The binder covers a patch of the Xcc1710-like domain-containing protein from Pseudomonadota where strands, loops and helices meet. Much of this surface is hydrophobic, with leucines, a valine, a proline and a phenylalanine, but it also holds a glutamate on a strand and arginines in the loops.

Target sequence: MKLQPDKFDVQTISGYGPGWIGLDGEKITTSLVVGSRGQRFDWECARYSELSAAHFARLVDSGPELVLFGSGDRLRFPQPAWLQALVERRIGIETMDTAAACRTYNILAGEGRHVVAALLLESP

The binder is a nanobody, and it starts as: EVQLVESGGGVVQPGRSLRLSCAASGFSIKNFYMHWVRQAPGKGLEWIGNISVLRRLEYNPSLKSLVTISRDDSTNTLYLQMNSLRAEDTAIYYCARGYGGVLDKDDLPFDYWGKGTLVTVSS

Here is the predicted structure of the unmutated complex.
């Protein structure tokens, strides 16, 4: 099987709801990173309080112009200490609840922007 | 190289309005939170407000009725409209680049600031 690292199709989020995100026919129930240039990986966090600079540093490797942070069920800005990698790379960030981030990602990705969405799904 | 250049300051009579501009270069302002901050003579920094990447506005509650922030992505310029100016609005006004809203005034996490533009409200 061949991987397609330079895909020109834009990944889009097909659905979302409490505790889940739909991507590529899958229902994903853990926090997810998705990008308009084919980025996709488990964000490896289950609560806002578990986030760290390392979590945000993983978002910059592909060089997006903008990160969308879906902070769970409500808007919660990231702590400034988490953003060192974004600052060093001059990458901007917008914060909103995760449902809004899914919708915003689809819009911006469809416009051709290089955007990475980091989507927190908190588990009880 | 990131630069922020404020302009539009000067001497203005009380009760009048003034619009300040902040011309940005070296980055696209549409990708960042952009803030206005001021410093009156002998005082600390006072955050005025911001515009988010998606154009959501947040204002210092004490100034909300007096100011409006806007942004023109095509000219890469941030604006501050100030109305009904008072002597206490005399200050140096700065624009600044950030990464989110202001949660606490004692930690203004901005990475680039302009040199400021002086507004003097005087007869």
């Amino acid at each position: 099987m061949k991987l397609q690292p330079d895909k020109f199709d834009v990944q889009t989020i097909s659905g979302y709801g409490p505790g889940w995100i739909g991507l590529d026919g899958e229902k994903i129930t853990t926090s997810l990173v998705v990008g308009s240039r084919g980025q996709r990986f488990d964000w490896e966090c289950a609560r806002y309080s578990e986030l760290s600079a390392a979590h945000f540093a993983r978002l910059v490797d592909s060089g997006p112009e903008l990160v969308l942070f879906g902070s769970g069920d409500r808007l919660r800005f990231p702590q400034p200490a988490w953003l060192q990698a974004l600052v060093e790379r001059r990458i901007g960030i917008e914060t909103m609840d995760t449902a809004a981030a899914c919708r915003t990602y689809n819009i911006l990705a469809g416009e051709g922007r290089h955007v990475v969405a980091a989507l927190l799904l908190e588990s009880p | 190289e990131v630069q922020l250049v404020e302009s539009g300051g000067g001497v203005v009579q009380p009760g009048r309005s003034l619009r300040l501009s902040c011309a940005a270069s070296g980055f696209s302002i549409k990708n960042f939170y952009m803030h206005w901050v001021r410093q009156a003579p002998g005082k600390g920094l006072e955050w005025i407000g911001n515009i988010s990447v998606l154009r959501r506005l947040e204002y210092n509650p004490s100034l909300k009725s007096l100011v409006t922030i806007s942004r023109d992505d095509s000219t890469n310029t941030l604006y501050l409209q100030m109305n009904s100016l008072r002597a206490e609005d005399t200050a140096i006004y700065y624009c600044a680049r950030g990464y989110g809203g202001v949660l606490d005034k004692d930690d203004l996490p901005f990475d680039y600031w302009g040199k400021g533009t002086l507004v003097t409200v005087s007869s």

None of these binders has been made or tested, so every structure and binding effect is a prediction. Residues are numbered sequentially along each chain, not by an antibody scheme. Every substitution is in the binder, and each mutant is built on and compared with the baseline, the best design so far.

Is binding to the target preserved in the N31→W/L54→D mutant? No, it is predicted to fall sharply. In the baseline, N31 in CDR1 hydrogen bonds to target R113, while L54 in CDR2 rests against target E94 and T104 and makes a backbone hydrogen bond to E94. The mutant cannot be placed reliably on the target. Aspartate would bring a negative charge beside that glutamate, a plausible penalty, but the bulky tryptophan may also contribute.

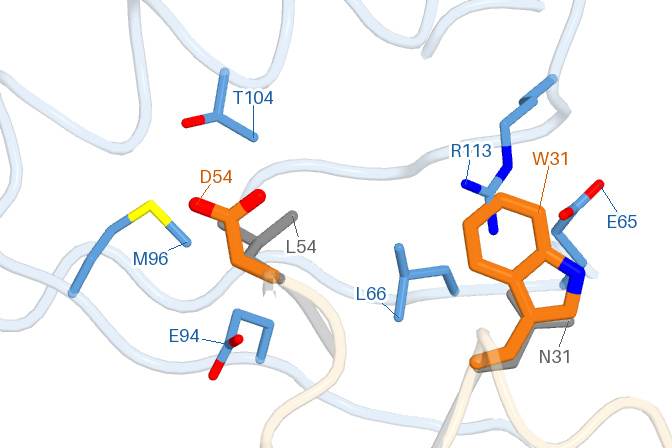
N31→W/L54→D laid onto the baseline pose near target E94, T104 and R113, with old side chains gray, new ones orange and target residues blue. Only one of the repeated predictions is pictured each time, with dashes for its possible hydrogen bonds; the text follows the consensus of the predictions, so the two can differ.

Would the S52→R/L54→S/P109→W mutant bind more weakly than the baseline, or more strongly? Far more weakly, by prediction. Binder S52 and L54 both engage target E94 in the baseline, while P109 in CDR3 only grazes target P80. No dependable pose emerges for the mutant. Arginine complements glutamate in charge but may not fit where a small serine makes its hydrogen bond, and shortening L54 removes packing surface. The three effects cannot be separated.

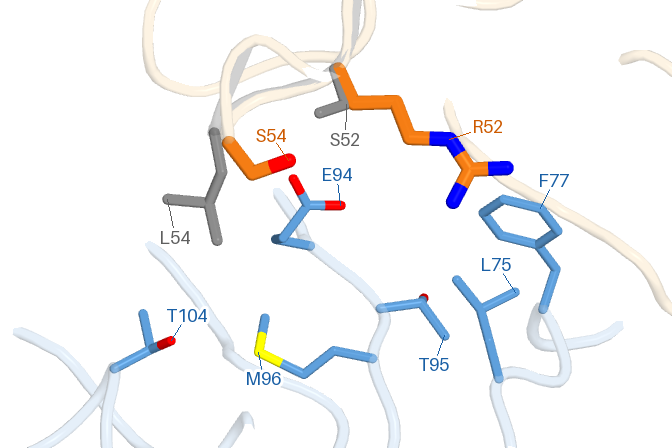
L54→S and S52→R laid onto the baseline pose, near target F77, E94 and T104.

Does the D111→S mutant bind the target more tightly than the baseline? No, its computed binding is much weaker. D111 in CDR3 lies against target V87, and with serine there the binder's placement becomes uncertain. That modest contact does not explain so large a loss. The aspartate may help hold CDR3 in shape.

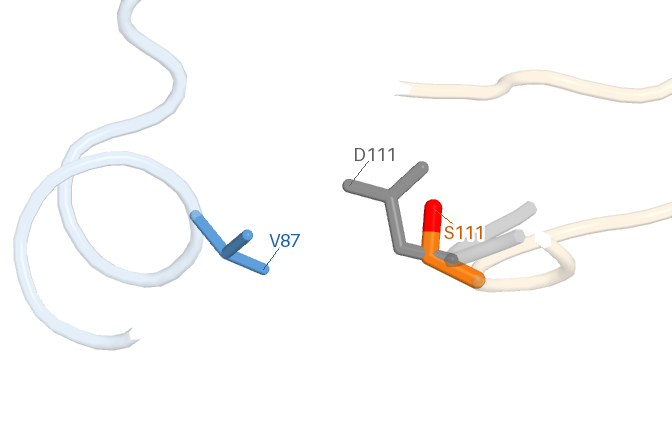
D111→S beside target V87.

What does L54→Y do to the interaction with the target? It is predicted to loosen it greatly. The leucine fits against target E94 and T104, whereas the tyrosine mutant has no clear binding position. Tyrosine could in principle make the same backbone hydrogen bond to E94, so the likelier problem is a long, rigid ring in a space suited to a branched aliphatic side chain.

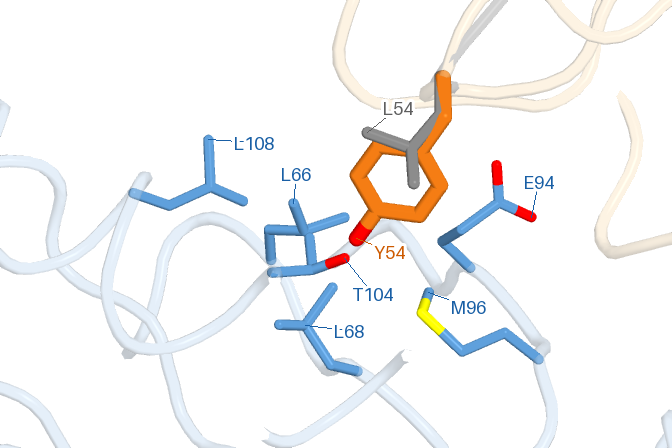
L54→Y laid onto the baseline pose, among target L66, E94, M96 and T104.

Which binds more strongly, N31→T/Y33→N or the baseline? The baseline, by a wide predicted margin. Binder N31 hydrogen bonds to target R113, and binder Y33 leans on target F77 and E94 while hydrogen bonding to the latter. The mutant yields no trustworthy pose. Asparagine cannot supply a ring's broad surface, which may account for the loss, although position 31 changes too.

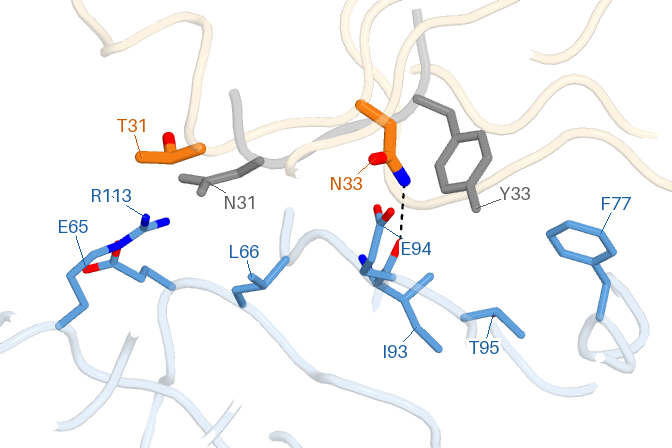
Y33→N and N31→T with target F77, E94, T95 and R113.

Does binding survive in the Y33→H/R56→N/Y99→V mutant? No, it is expected to drop steeply. Besides the Y33 contacts, the baseline has binder R56 forming a salt bridge with target E94 and a hydrogen bond to the backbone of target T95. Binder Y99 covers the hydrophobic target residues L83, V87 and I93. All three replacements are smaller, and the mutant has no settled position, perhaps because several contacts fall out of reach together.

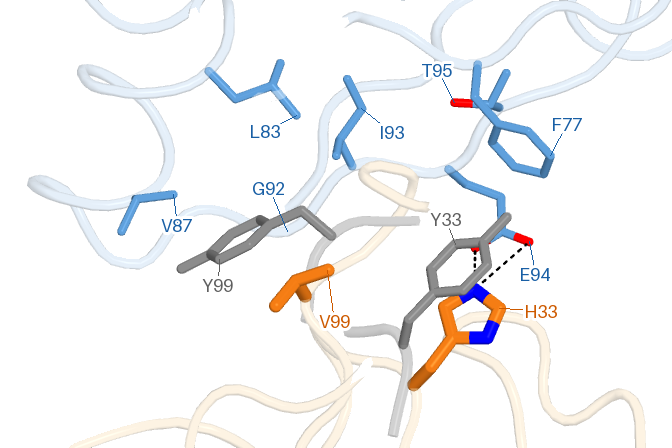
Y99→V and Y33→H with target F77, L83, V87 and E94.

Would N31→G/P109→N bind more weakly than the baseline, or more strongly? Much more strongly, the prediction says, and it becomes the baseline. Binder G31 gives up the hydrogen bond to target R113 and only brushes target G92 and I93. Binder N109, like the proline, hardly meets target P80.

The binder as a whole shifts, however. Its Y33 gains a hydrogen bond to the backbone of target T95, and its L54 gains packing against target L66 and L108. Binder V2 and F32 leave target R90, and F32 also leaves target I91. Both substitutions allow more backbone freedom, which may let the loops settle better, but neither can take the credit alone.

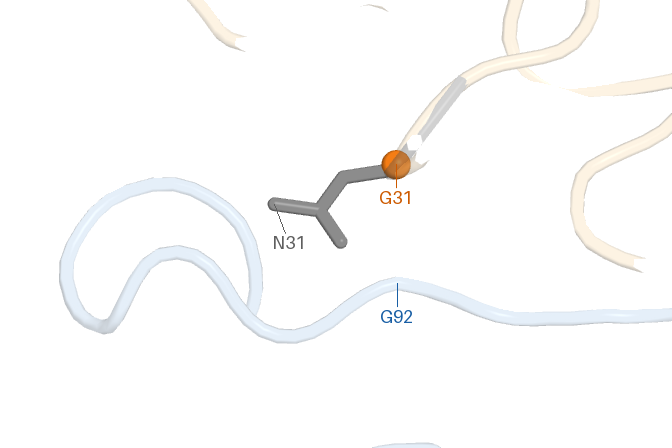
N31→G near target G92, with the old binder laid onto the new pose.

Does L103→P/N109→P bind more tightly than this baseline? No, modelled binding is far weaker. L103 in CDR3 sits against target F77, N109 is at the fringe of target P80, and the mutant cannot be positioned with confidence. Proline shortens the hydrophobic reach at 103, and the two prolines together may constrain the loop unfavorably.

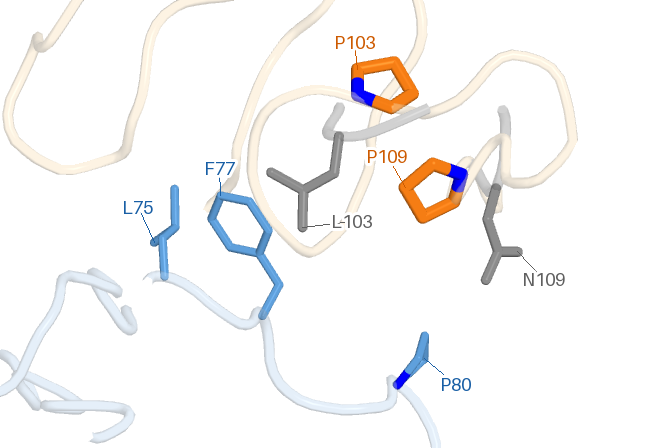
L103→P/N109→P laid onto the baseline pose, with target L75, F77 and P80.

What does N109→D do to the interaction? Nothing notable: predicted binding holds about level, and the baseline keeps N109. The asparagine only skims target P80, and the aspartate makes no lasting contact. A side chain of similar shape at the edge of the interface can apparently take a negative charge at little cost.

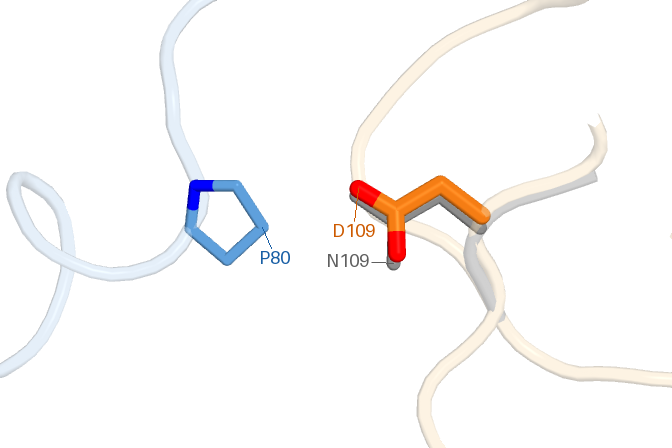
N109→D near target P80.

Which ranks higher for binding, G31→H or the baseline? The mutant is predicted to be stronger and becomes the baseline. Where glycine scarcely reaches the target, histidine lies against target R90 and G92 and hydrogen bonds to the R90 backbone. Binder F32 also gains contact with target V87. Since target G92 has no side chain, it probably leaves room for a flat ring against this loop in the shifted pose.

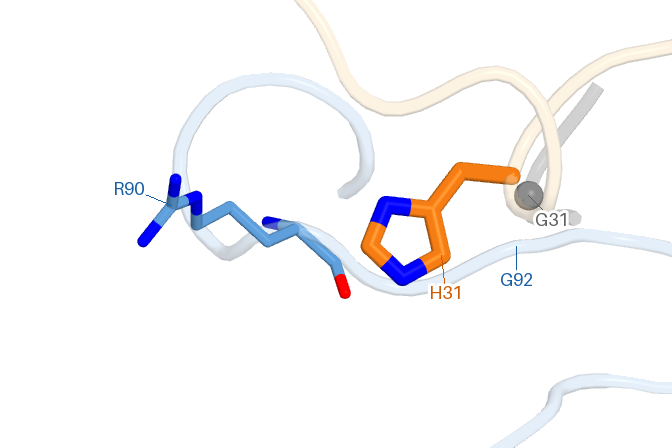
G31→H with target R90 and G92.

Is binding preserved in the Y33→Q mutant? No, it is computed to be greatly reduced. The tyrosine presses on target F77 and E94 and hydrogen bonds to the backbone of target T95, while glutamine leaves the pose unresolved. Glutamine can form hydrogen bonds too, so this single change suggests that the ring's shape and packing matter.

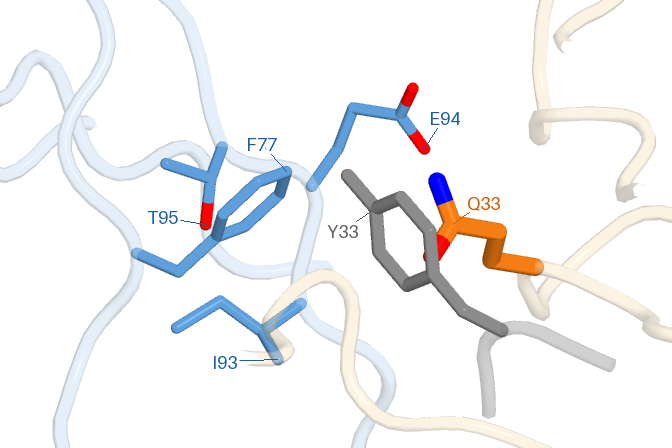
Y33→Q with target F77, I93, E94 and T95.

Would Y33→F/S52→R/R56→Y be a weaker binder than the baseline, or a stronger one? Much weaker, according to the prediction, with no reliable pose. The changes remove the Y33 hydroxyl near target T95, the S52 hydroxyl that bonds to target E94, and the R56 charge that pairs with E94. Keeping a ring at 33 seems insufficient when the polar contacts along this strand are all disturbed at once.

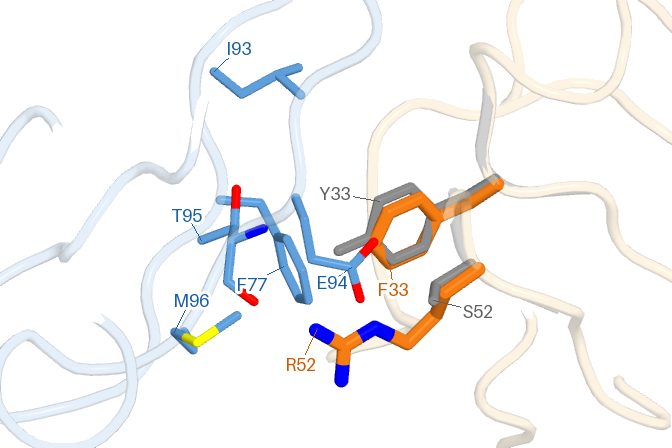
Y33→F and S52→R laid onto the baseline pose, with target F77, E94 and T95.

Does the V102→P mutant hold the target more tightly than the baseline? No, its expected binding is far weaker. V102 in CDR3 makes only glancing contact with target F77, and proline makes none that persists. So slight a contact hardly explains the result. Proline's restricted backbone may distort the loop next to binder L103.

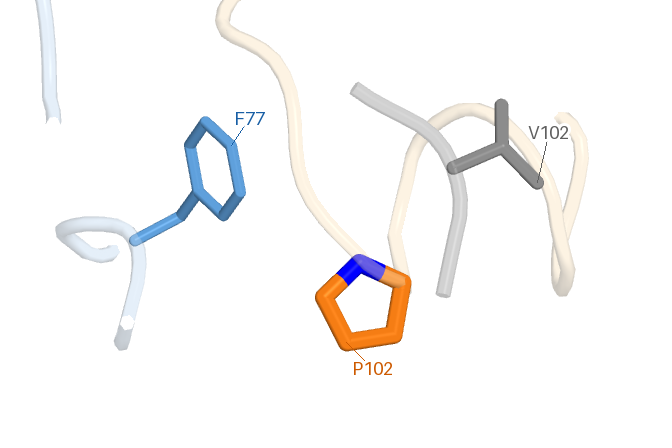
V102→P near target F77, with the old binder laid onto the new pose.

How does G101→L affect the interaction? It loosens the modelled interaction severely. Binder G101 just reaches target F77, and although leucine might seem a good partner for that ring, the mutant finds no convincing placement. There may be no room for a side chain, or CDR3 may need a bend that glycine makes most easily.

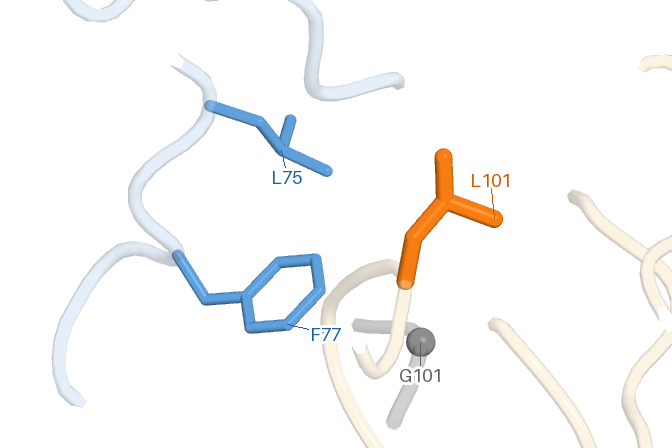
G101→L with target L75 and F77.

Which binds more strongly, S52→R/Y99→F or the baseline? The baseline is predicted to be far stronger. Its S52 hydrogen bonds to target E94, and its Y99 now rests on target P80 and L83. The mutant's pose is too uncertain to read. Every mutant so far with arginine at 52 fares badly, which casts suspicion on it, though it has always come with other changes.

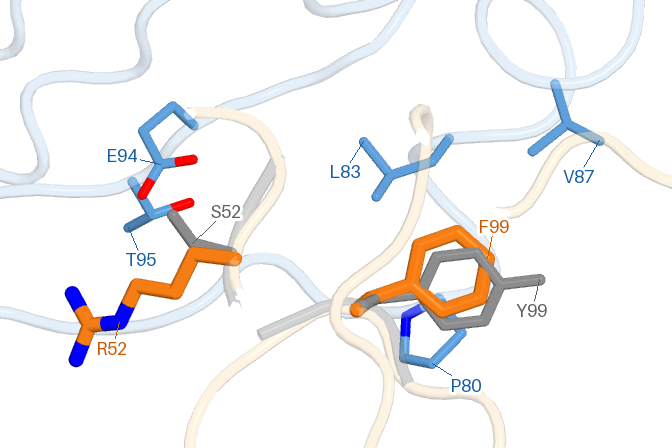
Y99→F and S52→R with target P80, L83, V87 and E94.

Is binding preserved in the S28→A/H31→Y/Y99→F mutant? Preserved and improved, by prediction, so all three substitutions enter the baseline. Binder position 28 has no stable target contact before or after. Y31 loses the histidine's hydrogen bond but still lies against target R90 and G92. F99 keeps target P80 and L83 and adds V87, a nonpolar patch that plausibly suits a ring without a hydroxyl. The gain cannot be assigned to one change, but F99 is tolerated here, which points further toward S52→R as the trouble in the previous mutant.

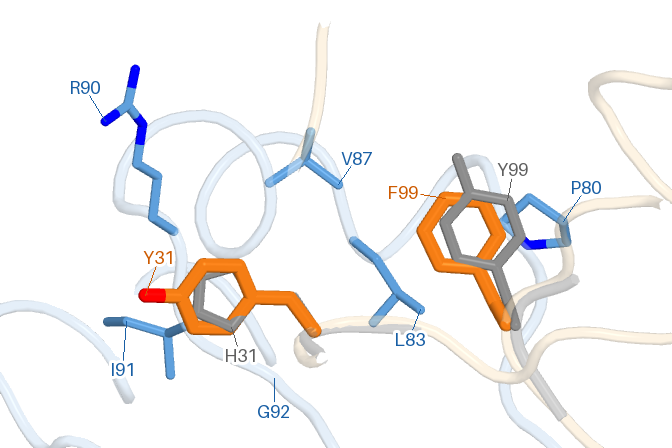
Y99→F and H31→Y with target P80, L83, V87, R90 and G92.

Would V102→L/L103→W bind more weakly than the baseline, or more strongly? Far more weakly, as computed. Binder L103 nestles against target L75 and F77, with V102 lightly touching F77. Neither replacement keeps a consistent target contact. The larger side chains may simply not fit this stretch of CDR3 against the target, hydrophobic though they are.

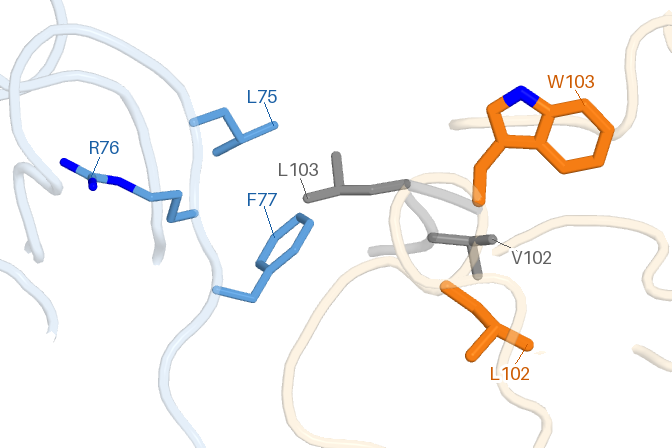
L103→W and V102→L with target L75, R76 and F77.

Which design is best overall? It is the one carrying S28→A/N31→Y/Y99→F/P109→N relative to the start. It is predicted to bind far better than the starting nanobody, and its interface is modelled with confidence.

Its sequence is: EVQLVESGGGVVQPGRSLRLSCAASGFAIKYFYMHWVRQAPGKGLEWIGNISVLRRLEYNPSLKSLVTISRDDSTNTLYLQMNSLRAEDTAIYYCARGFGGVLDKDDLNFDYWGKGTLVTVSS

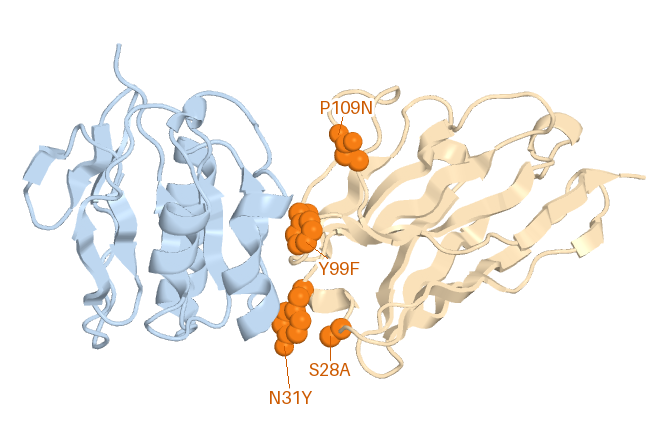
The whole final complex, with the target pale blue, the binder pale orange and side chains that differ from the start as orange spheres.

What does this target want from a binder? The predictions favor hydrogen bonds to the target strand at E94 and T95, surrounded by well-fitted hydrophobic packing. In CDR2, a small serine at 52 bonds to target E94, while V53 and L54 add backbone hydrogen bonds to it and lie against target G92 and L66, respectively. In CDR1, they favor histidine or tyrosine at 31 over target R90 and G92, with F32 on target V87 and a tyrosine at 33 that both meets target F77 and bonds to the T95 backbone. In CDR3, they favor an aromatic ring at 99, phenylalanine in the best design, against target P80, L83 and V87, and leucine at 103 against target L75 and F77. Binder position 109 accepts asparagine or aspartate about equally.

On the evidence of single substitutions, the predictions disfavor glutamine at binder position 33, tyrosine at 54, leucine at 101, proline at 102 and serine at 111. Arginine at 52 and proline or tryptophan at 103 also look unfavorable, though they appear only in combinations. The predictions favor leaving binder G101, V102 and D111 in place, even though these residues make little contact with the target.